# Substitutions in a minibinder against a DUF4276 domain-containing protein

The target is a DUF4276 domain-containing protein from Actinomycetes.

Target sequence: MRQMAVLVEGQTEEAVVEEVLAPAARARDVSLLPIIVQTSTTHRGGGHWKHYDRMLRTFLSQPHWSRVGLVVDYYGYPPGAPGRTGGLSGEASRQALVSALRAQYPDARFHPLIMPHEIEALVLAAVAAGAGDGILTRSALATLQRAVRQAGGAEKVNTGADRSPSRRLAHADPDYSKTVTGPLLLVEAGLPALLRGCPTFAAWWTGLLAPTGAGGGS

Starting binder sequence: MTREEIRAEYQRGKHALIAAYKEYERRVAAGELSDEERDRIAAELIARQVALGEDFFRKRAEADR

Predicted structure:
């Protein structure tokens, strides 16, 4: 069984990996372990990326990890991280940051994802696929489904802070919890529906689970 | 159970779980937990979350029959 680590920001992402991704990886003979990057002590100073850097270097130094993933939100891309030189705008800027990450950590086992625009795009894809009956109100479901249609896809739902995926979910249903409600919706929708609804996420997932020989001796 | 009752029960369990996550986060920030204790408690919270979801899906399926 291949072992892979995925570095994540917090408990929401940990729950997503444990409840949705790890079971699907295990079915493909992959042990996928979420690793929370400890950055919660903000009163101790800056350099949030130094915690990610330390963890990435540690995991990549260990040869038994067949892959080392990273999941960060585009609008949460850490201060000091590779390529961060200005404001965060547009798909081209996101892709430039992915290129900067790969340049900084050129190990072929490194698989970064900068999620357009937040991990909650997966939740929007779940709702668009029909999940949420009895979990969110019917009014919230209709509102969120319309937002996905109008944007042209779950990963395209974002036009600033007031319209980010997480803000739309919280506004549509004030009882929505990103750590508890979000993963439930993802489990209901199932990973295949999420992959269909989130092509950037799907490309990352496909690359993460690809056979290791596909890398061609790099 | 009616769909309304099932939703209400889920919401109560969800709020209890949110409170448990908040307390866990407080203890981590306060330096009260070893790495082993953090791993153990995080695993327990996820297990509670999985059980809450499975119970909700089971009851909803029964109500839809």
């Amino acid at each position: 069984m291949r072992q892979m680590a995925v570095l994540v920001e917090g408990q929401t992402e940990e729950a997503v990996v444990e409840e949705v991704l790890a079971p699907a990886a295990r079915a493909r003979d992959v042990s996928l372990l979420p690793i929370i990057v400890q950055t919660s002590t903000t009163h101790r100073g800056g350099g949030h990326w130094k915690h990610y850097d330390r963890m990435l270097r540690t995991f990549l130094s260990q040869p038994h990890w067949s892959r080392v993933g990273l999941v960060v939100d585009y609008y949460g891309y850490p201060p000091g991280a590779p390529g961060r030189t200005g404001g965060l705008s547009g798909e081209a800027s996101r892709q430039a940051l992915v290129s900067a990450l790969r340049a900084q950590y050129p190990d072929a086992r490194f698989h970064p994802l900068i999620m357009p625009h937040e991990i909650e795009a997966l939740v929007l894809a779940a709702v668009a696929a029909g999940a949420g009956d009895g979990i969110l109100t019917r009014s919230a479901l209709a509102t969120l489904q319309r937002a996905v249609r109008q944007a042209g896809g779950a990963e395209k739902v974002n036009t600033g802070a007031d319209r980010s995926p997480s803000r739309r979910l919280a506004h549509a249903d004030p009882d929505y919890s990103k750590t508890v409600t979000g993963p439930l919706l993802l489990v209901e929708a199932g990973l295949p529906a999420l992959l269909r609804g989130c092509p950037t996420f799907a490309a990352w997932w496909t690359g993460l689970l690809a056979p290791t020989g596909a890398g061609g001796g790099s | 159970m009616t769909r309304e009752e099932i939703r209400a029960e889920y919401q109560r369990g969800k709020h209890a779980l949110i409170a448990a996550y908040k307390e866990y986060e407080r203890r981590v920030a306060a330096g009260e937990l070893s790495d082993e204790e953090r791993d153990r408690i995080a695993a327990e919270l996820i297990a509670r979350q999985v059980a809450l979801g499975e119970d909700f899906f089971r009851k909803r399926a029964e109500a839809d029959r």

All structures and binding effects described here are computed predictions rather than measurements.

## Step 1: R7W+F56L

What happens when the starting binder takes R7W+F56L, one substitution in each helix?

Predicted affinity is far lower, so the start remains the working design. Binder Arg7 forms a salt bridge with target Asp173 and rests on Gly134, while binder Phe56 lies against target Gly134 and Ile135. The variant cannot be placed reliably on the target, so its contacts are unknown and neither substitution can be singled out.

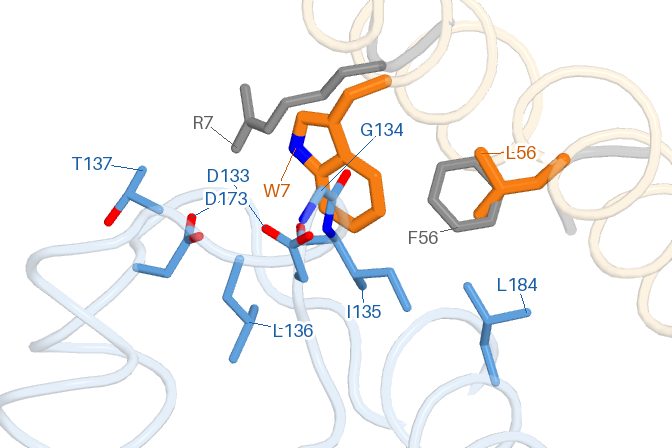
R7W, with the variant overlaid on the earlier pose, showing the old side chain in gray, the new in orange and target residues including Gly134 and Asp173 in blue. Only one of the repeated predictions is pictured each time, with dashes for its possible hydrogen bonds; the discussion ignores those that don't recur across predictions.

## Step 2: Y21W

How does Y21W, a larger aromatic ring in helix 1, fare?

It gives higher predicted affinity and enters the working design. Binder Tyr21 touches target Gln11, Thr179 and Val180. Tryptophan keeps the Gln11 and Thr179 contacts, and binder Ile46 now meets target Glu19. The broader indole may cover this patch more fully, though the contacts alone do not establish why it helps.

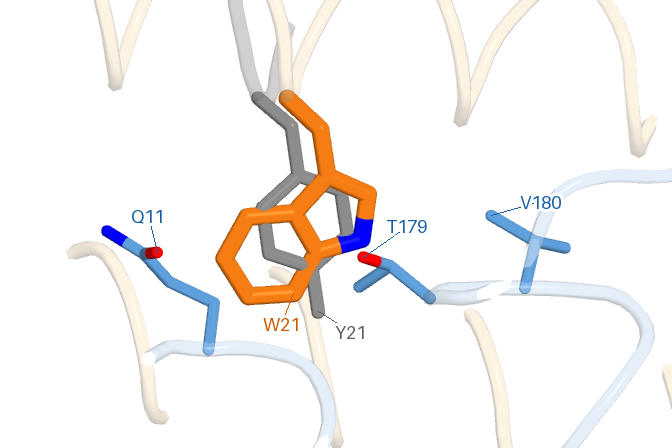
Y21W beside target Gln11, Thr179 and Val180.

## Step 3: W21Y+A29R

What follows from W21Y+A29R, both in helix 1?

The pair has much lower predicted affinity and is dropped. It removes the indole that lies against target Gln11 and Thr179 and adds a charge at binder position 29, where alanine has no lasting target contact. No dependable binding geometry emerges. Losing tryptophan probably contributes, given step 2, but the arginine may also play a part.

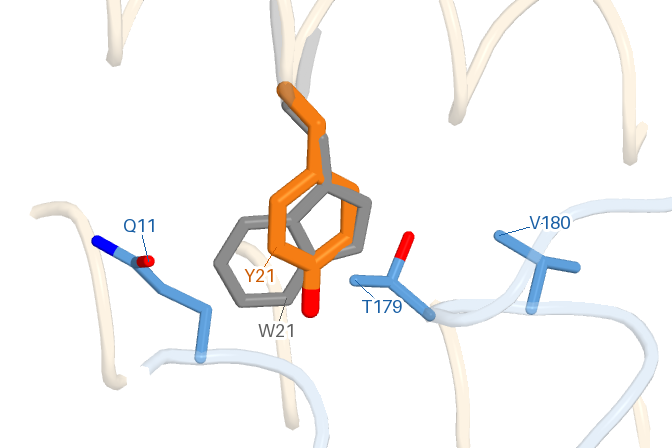
W21Y with target Gln11, Thr179 and Val180.

## Step 4: A42L+Q49R

In helix 2, what is the effect of A42L+Q49R?

Predicted affinity is higher, and both substitutions are carried forward. Binder Gln49 hydrogen-bonds to target Glu19 and the Thr179 backbone and touches Val180. Arginine turns the Glu19 link into a salt bridge, keeps the other contacts and also reaches target Pro183 and Leu184. Binder position 42 merely grazes the target, at Glu14 before and Gln11 after.

Elsewhere, binder Trp21 gains a hydrogen bond to target Gln11, while binder Lys14 loses its salt bridge to target Asp175. Arginine looks the likelier contributor, since its charged tip and long stem suit an acid beside a nonpolar patch, but this step does not separate the two substitutions.

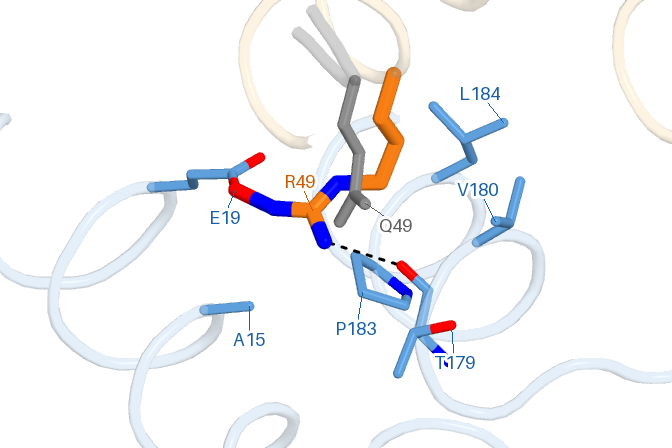
Q49R among target Glu19, Thr179, Val180, Pro183 and Leu184.

## Step 5: R49Y+R60V

Where does exchanging two helix 2 arginines, R49Y+R60V, lead?

It leads to far lower predicted affinity, and the working design keeps both. Binder Arg49 pairs with target Glu19, while binder Arg60 pairs with target Glu188 and hydrogen-bonds to the Asp133 backbone. Neither tyrosine nor valine can form a salt bridge, a plausible reason for the loss, although the modelled complex is too uncertain to show what they do instead.

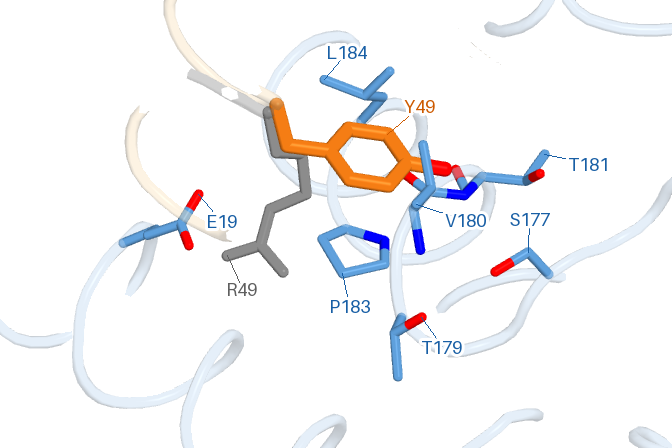
R49Y, overlaid on the earlier pose, near target Glu19, Thr179, Val180 and Leu184.

## Step 6: L42Q+R60S

How does the binder respond to L42Q+R60S, two neutral polar residues in helix 2?

Its predicted affinity is sharply lower, so neither is retained. Binder Leu42 only brushes target Gln11, whereas glutamine hydrogen-bonds to target Glu14 and Arg44. Binder Ser60, however, loses the arginine's links to target Glu188 and Asp133 and finds no stable replacement. That loss may outweigh the new hydrogen bonds, which must compete with water.

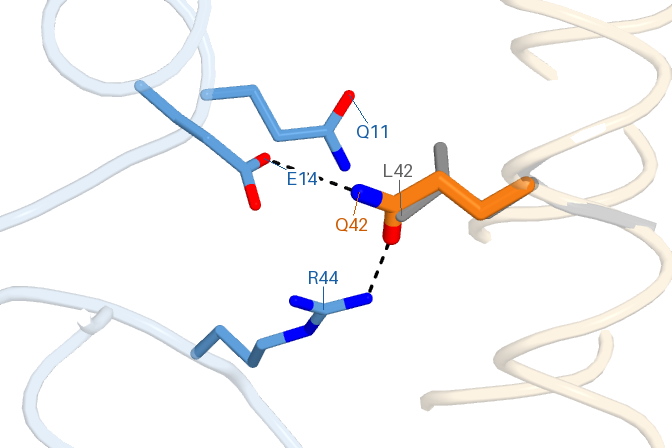
L42Q with target Gln11, Glu14 and Arg44.

## Step 7: R7K+V28H

What does R7K+V28H do in helix 1?

The result is higher predicted affinity, and both substitutions join the working design. Binder Lys7 rests on target Gly134, just as arginine does, and binder position 28 makes no persistent contact as either valine or histidine. The binder's own Gln11 gains a hydrogen bond to the target Gly134 backbone. A small adjustment along this loop may help, but the substituted residues' contacts do not explain the gain.

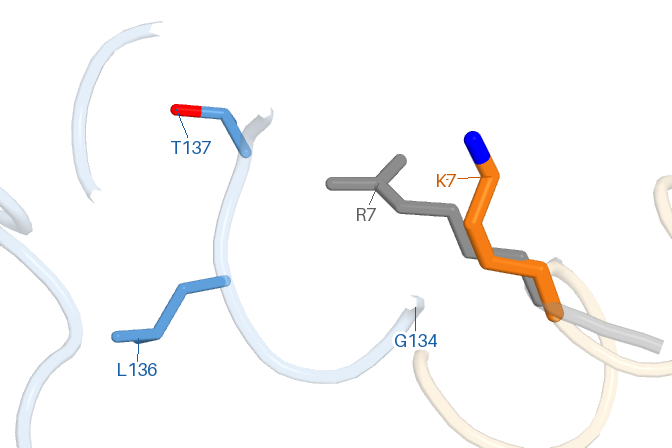
R7K beside target Gly134, Leu136 and Thr137.

## Step 8: Y24W

How does a second tryptophan in helix 1, Y24W, compare with the working design?

Predicted affinity is about the same, and Tyr24 stays. The tyrosine scarcely reaches target Gln11, while the larger indole settles against it. Extra contact with this polar side chain apparently adds little.

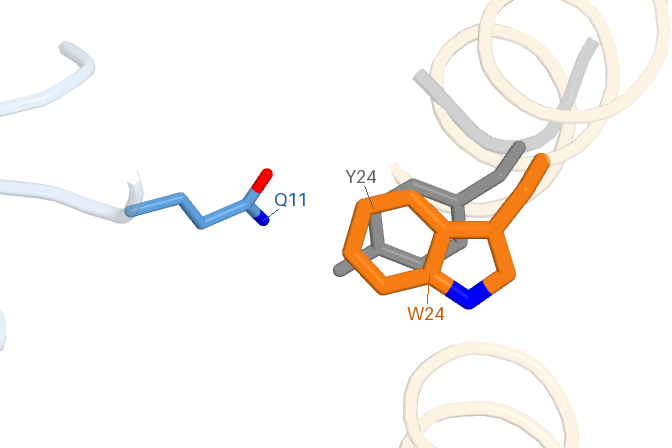
Y24W next to target Gln11.

## Step 9: K7R+F57D

What comes of K7R+F57D, which alters both helices?

Much lower predicted affinity rules the pair out. Binder Phe57 lies against target Ile135 and Glu188, but aspartate only skims target Pro23, and binder position 7 loses its hold on target Gly134. The binder shifts, separating its His15 from target Asp175 and its Phe56 from target Gly134 and Ile135. Lost packing and repulsion between the new aspartate and target Glu188 are reasonable suspects, though K7R may share the cost.

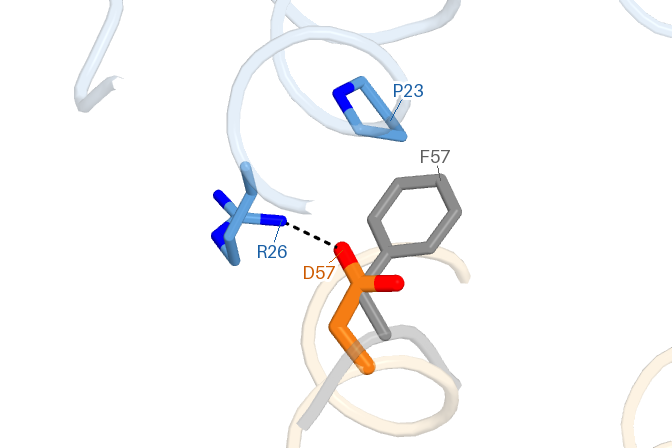
F57D, with the old binder overlaid on the new pose, near target Pro23 and Arg26.

## Step 10: W21Y+R49Q

What if W21Y+R49Q restores a starting residue in each helix?

Predicted affinity ends up far lower, and the working design is unchanged. Binder Tyr21 still touches target Gln11, Thr179 and Val180, but lacks tryptophan's hydrogen bond to Gln11. Binder Gln49 offers target Glu19 a hydrogen bond in place of a salt bridge and no longer reaches Pro183 or Leu184. Binder Lys14 regains contacts with target Asp175 and Val180, which seem insufficient to compensate.

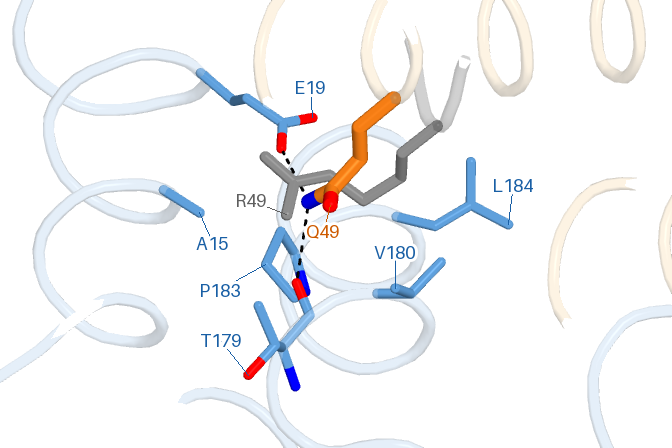
R49Q among target Glu19, Thr179, Val180, Pro183 and Leu184.

## Step 11: R38H

What is the effect of R38H, early in helix 2?

There is essentially no change in predicted affinity, so Arg38 is kept. Neither side chain engages the target consistently in this design, which probably explains the tolerance. A hydrogen bond appears between binder Tyr24 and target Gln11 without evident benefit.

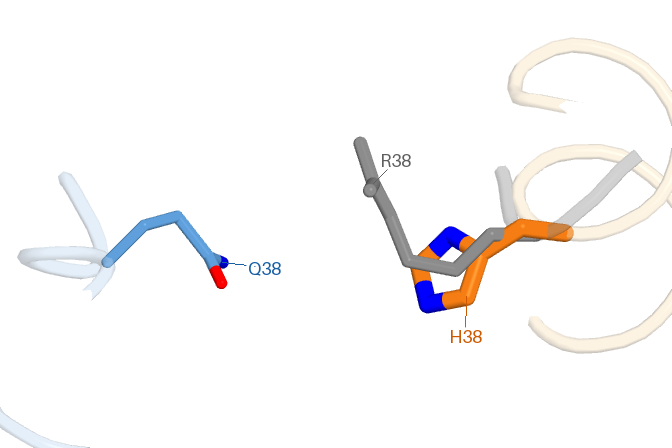
R38H with the target's Gln38.

## Step 12: W21Y+A63V

How does W21Y+A63V, in helix 1 and near the end of helix 2, turn out?

This variant is set aside with far lower predicted affinity. Binder position 63 has no regular target partner before or after. Binder Tyr21 keeps touching target Thr179 and Val180 but loses the hydrogen bond to target Gln11. Binder Gln11 also releases the target Gly134 backbone, and binder Arg49 leaves target Leu184. Together with step 2, this points to the missing tryptophan, although valine's poorer fit in helices could add to the loss.

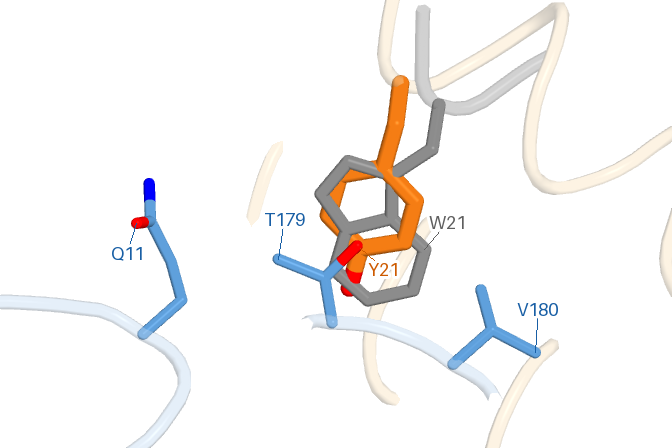
W21Y beside target Gln11, Thr179 and Val180.

## Step 13: R49I

What happens when R49I puts a branched, nonpolar side chain in helix 2?

Predicted affinity is much lower, and Arg49 stays. Isoleucine still meets target Val180 and Leu184, but gives up the Glu19 salt bridge, the Thr179 backbone hydrogen bond and the Pro183 contact. The binder moves, and its Trp21 loses the hydrogen bond to target Gln11 and the contact with Val180. This single substitution isolates the importance of Arg49 and suggests that nonpolar packing cannot replace its reach and charged tip.

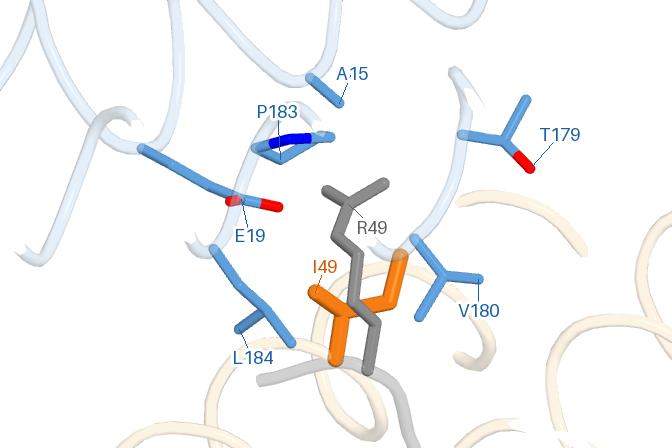
R49I among target Glu19, Thr179, Val180, Pro183 and Leu184.

## Step 14: R49H+F57I

How does R49H+F57I, both in helix 2, fare?

With far lower predicted affinity, it is not adopted. Histidine is shorter than arginine and mostly neutral, so it would be expected to pair poorly with target Glu19. Isoleucine replaces the binder ring that touches target Ile135 and Glu188. No trustworthy arrangement of the complex is found, leaving each substitution's share unresolved.

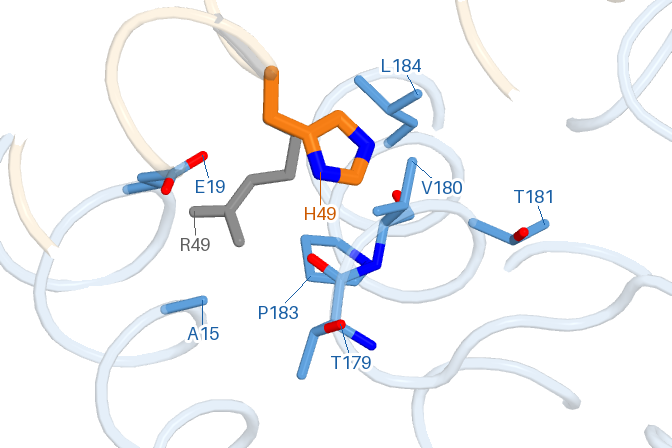
R49H, overlaid on the earlier pose, near target Glu19, Thr179, Val180 and Leu184.

## Step 15: Y10V+F57R

What follows when Y10V+F57R replaces an aromatic residue in each helix?

Predicted affinity is higher, making this the working design. Binder Tyr10 touches target Ile135 and Leu184, whereas valine sits against Gly134. Binder Arg57 gives up the ring's contact with target Ile135, but stays against Glu188 and adds a salt bridge to it.

Binder Lys7 now pairs with target Asp133, and binder Gln11 and Lys14 hydrogen-bond to the target Ile135 backbone. In exchange, binder Phe56 leaves target Gly134 and binder Arg60 releases the target Asp133 backbone. Better charge matching may underlie the gain, though neither substitution is tested alone.

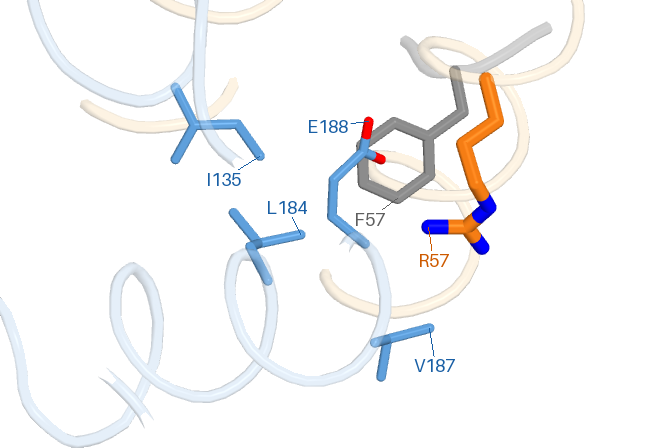
F57R with target Ile135, Leu184, Val187 and Glu188.

## Step 16: V10F+L42A

Where does V10F+L42A lead, with a larger side chain in helix 1 and a smaller one in helix 2?

It leaves predicted affinity roughly level and is not carried forward. Binder Phe10 keeps valine's contact with target Gly134 and adds Ile135 and Leu184, while binder Ala42 loses a faint touch on target Gln11. Salt bridges from binder Lys14 to target Asp173 and from binder Arg57 to target Glu188 disappear, perhaps cancelling the added packing.

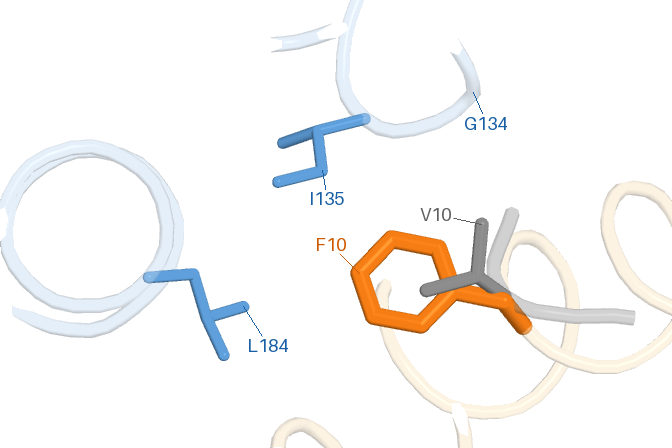
V10F beside target Gly134, Ile135 and Leu184.

## Step 17: L42A

What does L42A in helix 2 do by itself?

Predicted affinity hardly moves, and the working design keeps leucine. Only a glancing contact with target Gln11 is lost. Binder Leu42 therefore seems dispensable, which supports the inference that Q49R supplies the gain in step 4.

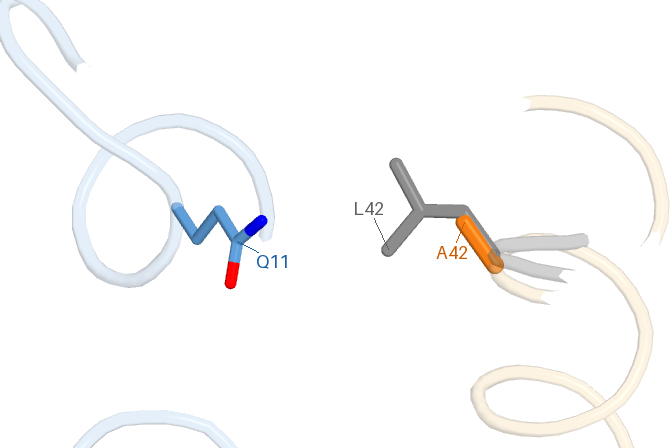
L42A near target Gln11.

## Step 18: R49Q+R57E

How does the binder respond to R49Q+R57E in helix 2?

Its predicted affinity is far lower, and both arginines remain. The substitutions remove the positive charges facing target Glu19 and Glu188 and introduce an acid where Glu188 could repel it. This explanation rests on the working design's contacts, because the variant's position on the target is uncertain.

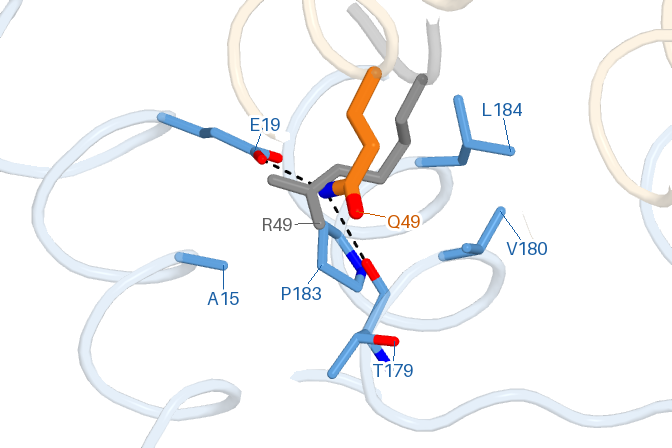
R49Q with target Glu19, Thr179, Val180, Pro183 and Leu184.

## The final design and what the target favors

The best design overall comes from step 15. It carries R7K+Y10V+Y21W+V28H+A42L+Q49R+F57R, with far higher predicted affinity than the start and a confidently modelled interface.

Final binder sequence: MTREEIKAEVQRGKHALIAAWKEYERRHAAGELSDEERDRILAELIARRVALGEDFRRKRAEADR

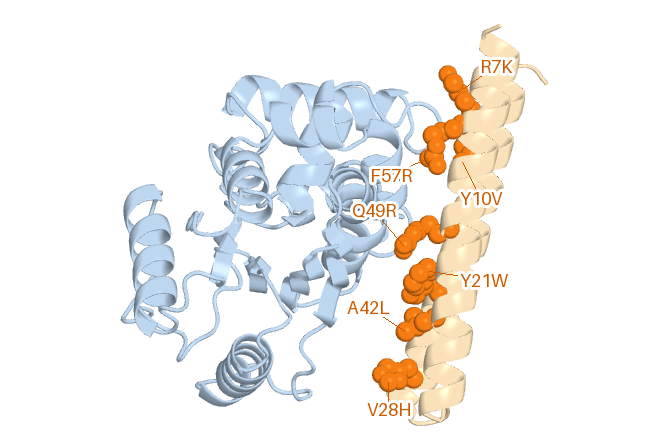
The whole final complex, with the target in pale blue, the binder in pale orange and side chains that differ from the start as orange spheres.

The predictions most clearly favor two binder residues. Tryptophan at position 21 covers target Thr179 and Val180 while hydrogen-bonding to target Gln11. Arginine at position 49 pairs with target Glu19, bonds to the Thr179 backbone and lies along Val180, Pro183 and Leu184. Each combines a large packing surface with a well-placed polar group.

They also favor positive side chains facing the target's other acids: binder Arg57 and Arg60 at Glu188, Lys7 at Asp133 and Lys14 at Asp173. Binder Gln11 and His15 add hydrogen bonds to target loops, while nonpolar binder Leu17 and Ile18 cover target Val180 and binder Phe56 covers target Ile135. None of these residues is tested alone.

Binder positions 24, 38 and 42 tolerate the single substitutions tried, and position 10 appears to accept a small or large nonpolar residue. The predictions argue against returning position 21 to tyrosine or replacing Arg49 and, on the evidence of paired substitutions, against a short neutral residue at position 60 or an acid at position 57.